User: Which surface of this Lysinibacillus telephonicus phosphotransferase does the 86-residue minibinder cover?

Target: MTFERGIYIITGIMASGKSTIAQMLAEQFEKGVHVRGDIFRKMIVKGNIDMTPDYSQSAVEQLKLRYKMAAKVAEMYYNAGFSVVIQDTYLGKEVISFLNEFESKPVYFITLNPSVESIINREQKRNKTGYTTWQVEPLYEVLINENPKIGLWIDS

Starting binder: LEEELEELAEEAYERLREASEKRPDLDEDEIDEIIYRFIAILLFPYLFPNSYLGEPPGESPETRERKERLVLRVARRVVRRRKRRR

Advisor: It covers a largely hydrophobic patch. The binder's second helix lies across target Ile21, Met24 and Leu25 on a helix, and Tyr108, Ile110 and Ile154 on strands. Its first helix meets target Met1, a loop reaches target Val107, and its third helix lies by target Leu152. Structures and outcomes alike are computed here, with nothing measured in an assay.

User: Binder Phe38 touches target Phe3, Ile21, Met24, Leu25 and Gln28, while binder Glu68 contacts target Leu152 and Trp153. Say whether F38Y with E68R raises binding.

Advisor: It doesn't; predicted binding is flat. Tyr38 adds hydrogen bonds to the target helix's backbone, and Arg68 forms a salt bridge with target Asp155. Their lost contacts with target Gln28 and Leu152 may offset this.

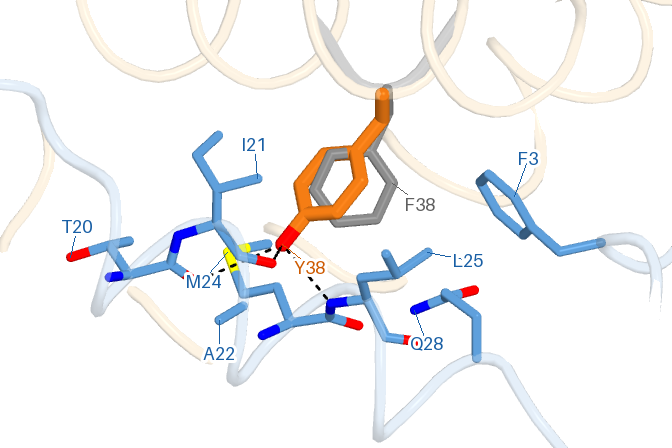
F38Y beside target Ile21, Met24 and Leu25, with the old side chain gray, the new one orange and target residues blue. Each close-up shows one of several predicted models, with close polar atoms joined by dashes; a bond that most other predictions lack is treated as absent in the text.

User: Binder Ile34, in the second helix, rests against target Ile21 and Met24. Is I34Y better, worse or the same?

Advisor: The same, by prediction, so the starting design remains the incumbent. Tyrosine trades target Met24 for Thr20, apparently an even exchange.

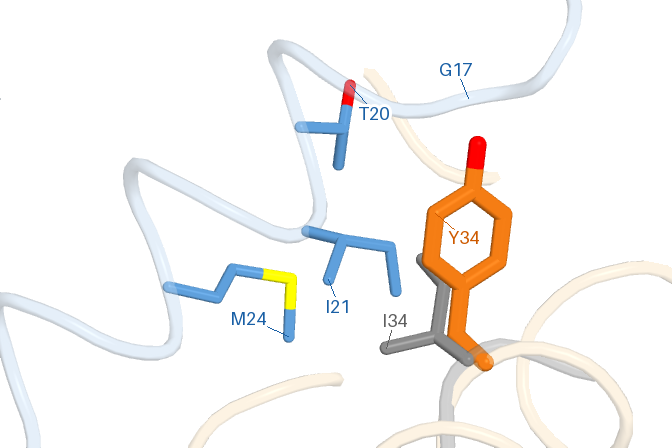
I34Y near target Thr20, Ile21 and Met24.

User: Back at binder Phe38, set between target Phe3 and the helix, is F38L favourable?

Advisor: Yes, it is predicted to be favourable, and this variant becomes the incumbent. Leucine keeps target Ile21, Met24 and Leu25 but gives up Phe3 and Gln28, while binder Leu8 and Leu16 gain target Met1 and Gln28, respectively. A hydrophobic side chain smaller than either aromatic may let the helices settle together.

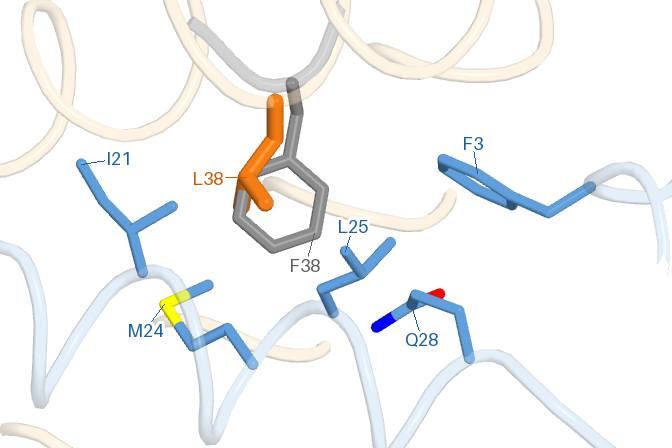
F38L among target Phe3, Ile21, Met24, Leu25 and Gln28.

User: Binder Leu16 now touches target Gln28, and binder Glu30 forms a salt bridge with target Lys125. Does L16I with E30I leave binding intact?

Advisor: Yes, modelled binding is essentially untouched. Ile16 keeps that contact, while Ile30 finds no lasting partner, suggesting the salt bridge is dispensable.

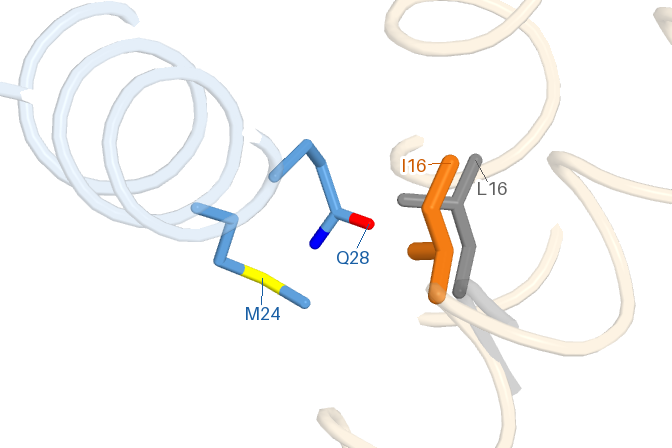
L16I near target Met24 and Gln28.

User: Binder Leu72, in the third helix, leans on target Ile154. Say whether L72N raises binding.

Advisor: It doesn't; computed binding stays level. Asparagine hydrogen-bonds to the backbone of target Trp153 and Asp155, perhaps just repaying the lost hydrophobic contact.

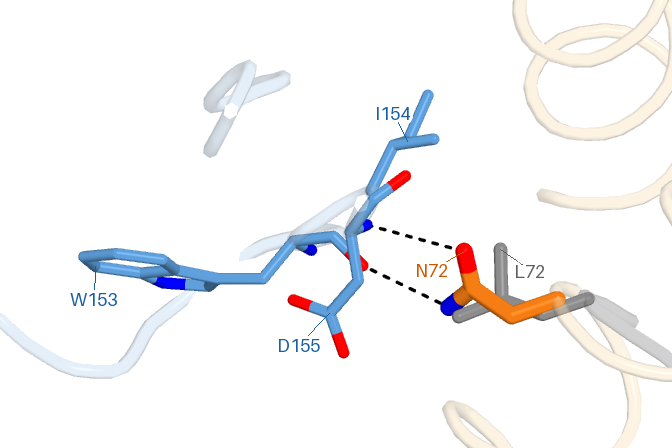
L72N beside target Trp153, Ile154 and Asp155.

User: Binder Ile34 currently touches target Thr20, Ile21 and Met24. How does I34W compare with the incumbent?

Advisor: Predicted binding is about the same. Tryptophan reaches target Gly17 but leaves Met24, and binder Arg23 loses its salt bridge to target Glu27. Extra bulk seems merely to redistribute contacts.

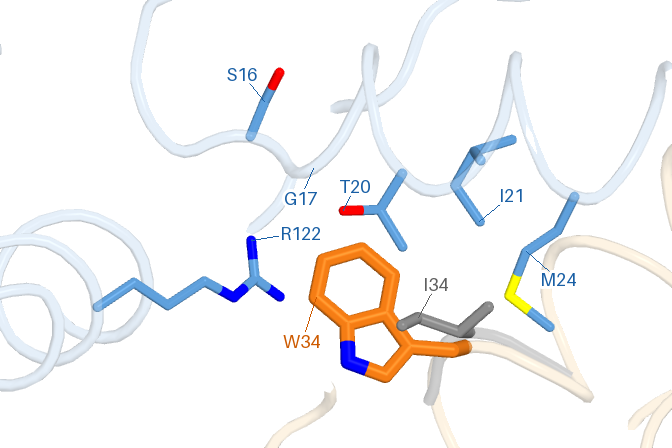
I34W near target Gly17, Thr20, Ile21 and Met24.

User: Binder Phe44, in the second helix, covers target Tyr108, Gly151 and Leu152. Is F44D a favourable mutation?

Advisor: It is neutral in the prediction. Aspartate retains only target Leu152. The contacts don't explain why swapping a ring for a charge is tolerated here.

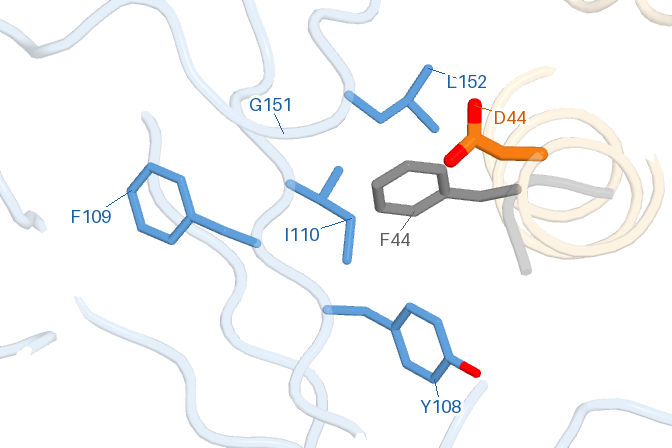
F44D beside target Tyr108, Gly151 and Leu152.

User: Binder Arg15, in the first helix, hydrogen-bonds to the backbone of target Met1 and touches Gln28. Does R15W leave binding intact?

Advisor: Yes, expected binding hardly moves. Tryptophan lies against target Met1 and Phe3, possibly replacing the hydrogen bond with packing of similar worth.

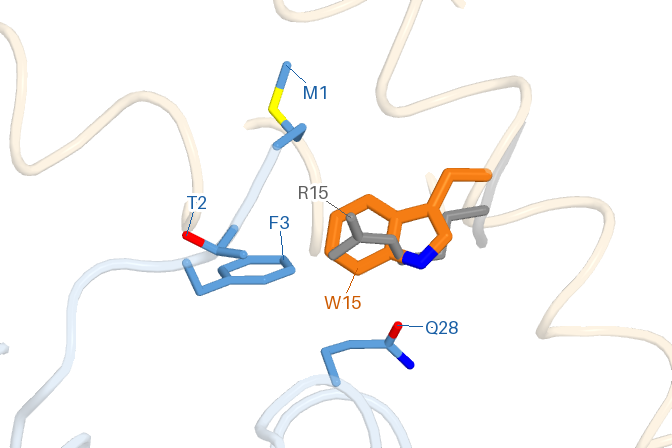
R15W near target Met1, Phe3 and Gln28.

User: Binder Ile34 sits on target Thr20, Ile21 and Met24, and binder Leu72 on target Ile154. Say whether I34Y with L72R raises binding.

Advisor: It doesn't; the prediction is flat. Tyr34 again meets target Thr20 and Ile21, and Arg72 hydrogen-bonds to the backbone of target Trp153. Both positions appear permissive.

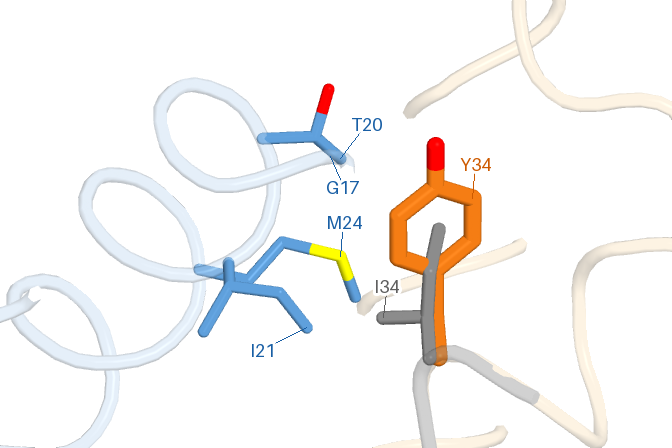
I34Y beside target Gly17, Thr20, Ile21 and Met24.

User: Binder Leu16 contacts target Gln28, while Arg23, in a binder loop, touches target Met24 and pairs with Glu27. Is L16I with R23Q better, worse or the same?

Advisor: The same, as modelled. Both side chains keep their packing partners, but glutamine loses the salt bridge, which probably contributes little.

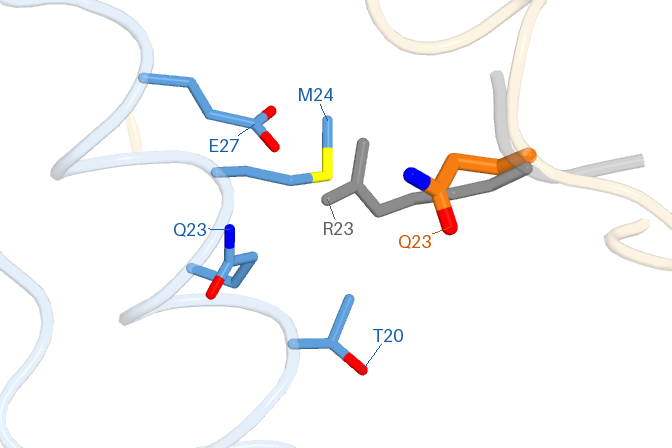
R23Q near target Met24 and Glu27.

User: Binder Glu30 pairs with target Lys125, and binder Leu72 meets target Ile154. Is E30K with L72I favourable?

Advisor: It is predicted to be neither favourable nor harmful. Lys30 has no stable target contact, and Ile72 preserves the hydrophobic one. Again, the charge pair looks unnecessary.

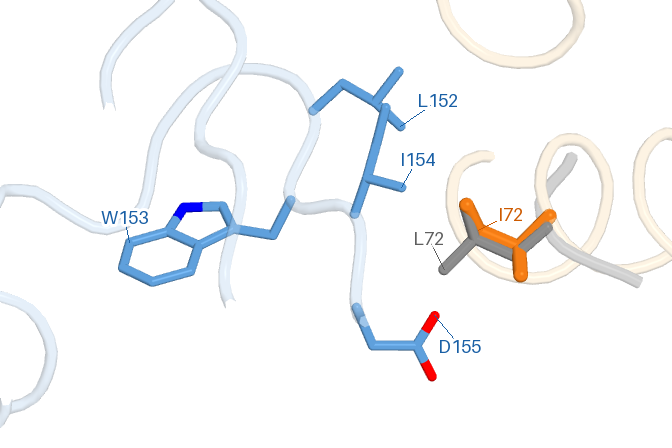
L72I beside target Leu152, Trp153, Ile154 and Asp155.

User: Binder Glu11, in the first helix, lies against target Met1. Does E11D leave binding intact?

Advisor: Yes, computed binding is essentially unchanged. The shorter aspartate only grazes target Met1, but binder Arg15 now packs there, which may compensate.

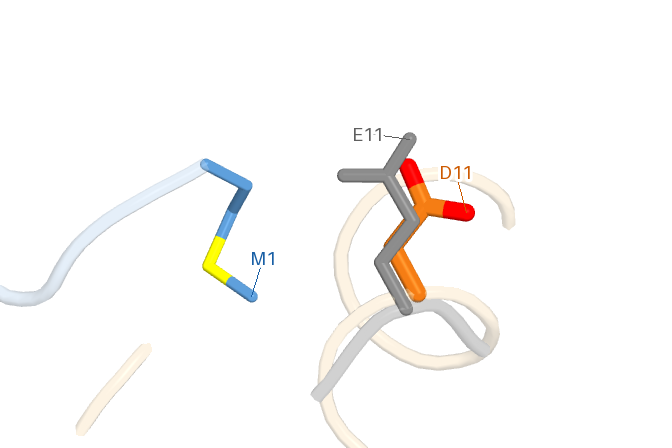
E11D next to target Met1.

User: Binder Pro45, late in the second helix, contacts target Glu4 and Tyr108. Binder Tyr52, in the following loop, only brushes target Lys105, Val107 and Tyr108. Say whether P45A with Y52R raises binding.

Advisor: It does in the prediction, and this variant, still carrying F38L, becomes the incumbent. Ala45 keeps proline's partners, adds target Tyr8 and hydrogen-bonds through its backbone to target Tyr108. Arg52 bonds to the backbone of target Leu99 and Phe102. Nearby, binder Ser51 and Leu53 pair backbones with target Val107, and the backbone of binder Phe48 bonds to target Tyr108.

Removing proline may relax the helix end, while arginine may anchor the loop by donating hydrogen bonds to carbonyls. Neither mutation appears alone, so the credit cannot be divided.

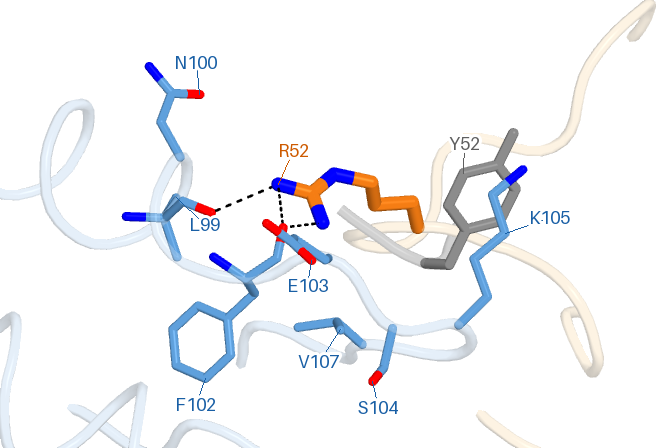
Y52R near target Leu99, Phe102, Lys105 and Val107.

User: Binder Arg23 contacts target Met24 and Glu27, and the backbone of binder loop residue Pro49 bonds to target Tyr108. Is R23H with P49F better, worse or the same?

Advisor: About the same, by prediction. His23 keeps target Met24 and hydrogen-bonds to Glu27. Phe49 gains target Glu4, perhaps balancing the loss of bonds from binder positions 48 and 49 to target Tyr108.

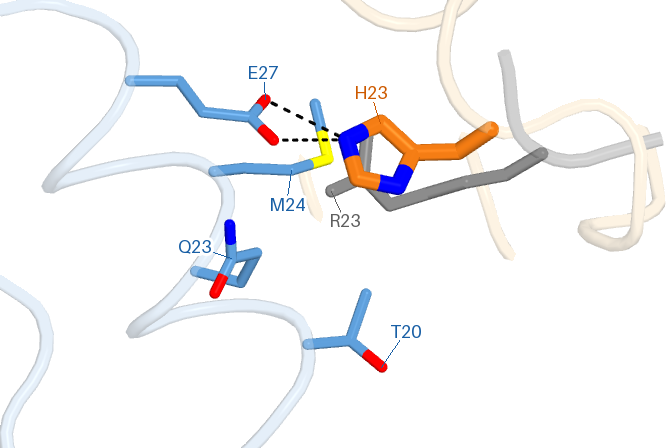
R23H beside target Met24 and Glu27.

User: Binder Arg37 touches target Ile21 and Ile154, close to the target's like-charged Arg122. Binder Glu68 rests on target Leu152. Is R37E with E68R favourable?

Advisor: It is neutral for modelled binding. Both positions keep those packing partners, and the like-charge pairing disappears, but binder Ile41 trades target Ile154 for Leu25. Packing may matter more than charge here.

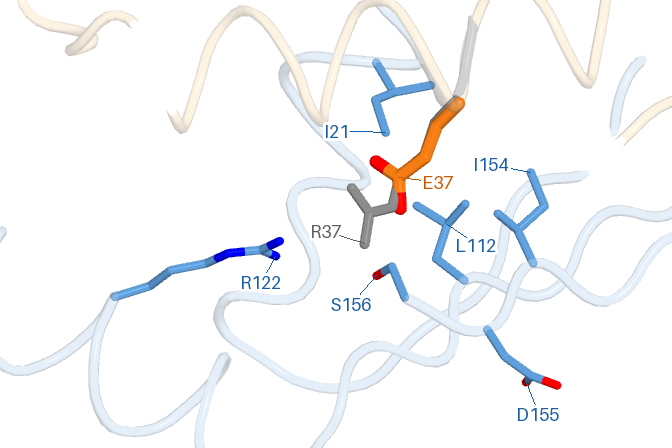
R37E among target Ile21, Arg122 and Ile154.

User: Binder loop residue Asn50 makes glancing contact with target Lys105 and Pro106. Does N50G leave binding intact?

Advisor: Yes, predicted binding is much as before. Glycine skims the same residues and target Tyr108, suggesting the asparagine side chain does little.

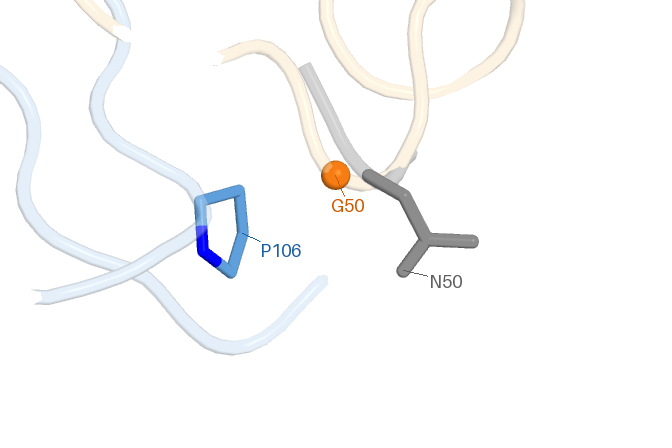
N50G next to target Pro106.

User: Which design is best overall?

Advisor: The one carrying F38L, P45A and Y52R. It is predicted to bind far better than the start, with a confidently modelled interface.

Final binder: LEEELEELAEEAYERLREASEKRPDLDEDEIDEIIYRLIAILLFAYLFPNSRLGEPPGESPETRERKERLVLRVARRVVRRRKRRR

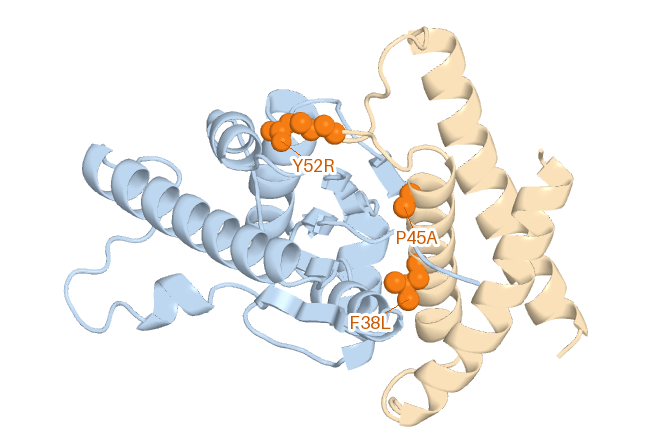
The final complex, with the target pale blue, the binder pale orange and side chains that differ from the start as orange spheres.

User: What does this target want from a binder?

Advisor: The predictions favour a hydrophobic face on the binder's second helix, with leucine preferred to an aromatic at position 38 against target Ile21, Met24 and Leu25. Binder Tyr36, Ile41 and Leu42 extend that face over target Ile154, Ile110 and Phe3, though no variant tests them. The predictions also favour binder Ala45 and Arg52 together, a small side chain beside target Tyr108 and a long hydrogen-bond donor reaching target Leu99 and Phe102, with the loop backbone paired to target Val107.

No variant is predicted to be clearly worse, so the main thing to avoid is undoing those changes. Added bulk at binder positions 15, 34 and 49, altered charges at 23, 30, 37, 44 and 68, and polar replacements at 72 bring no predicted gain in the variants examined.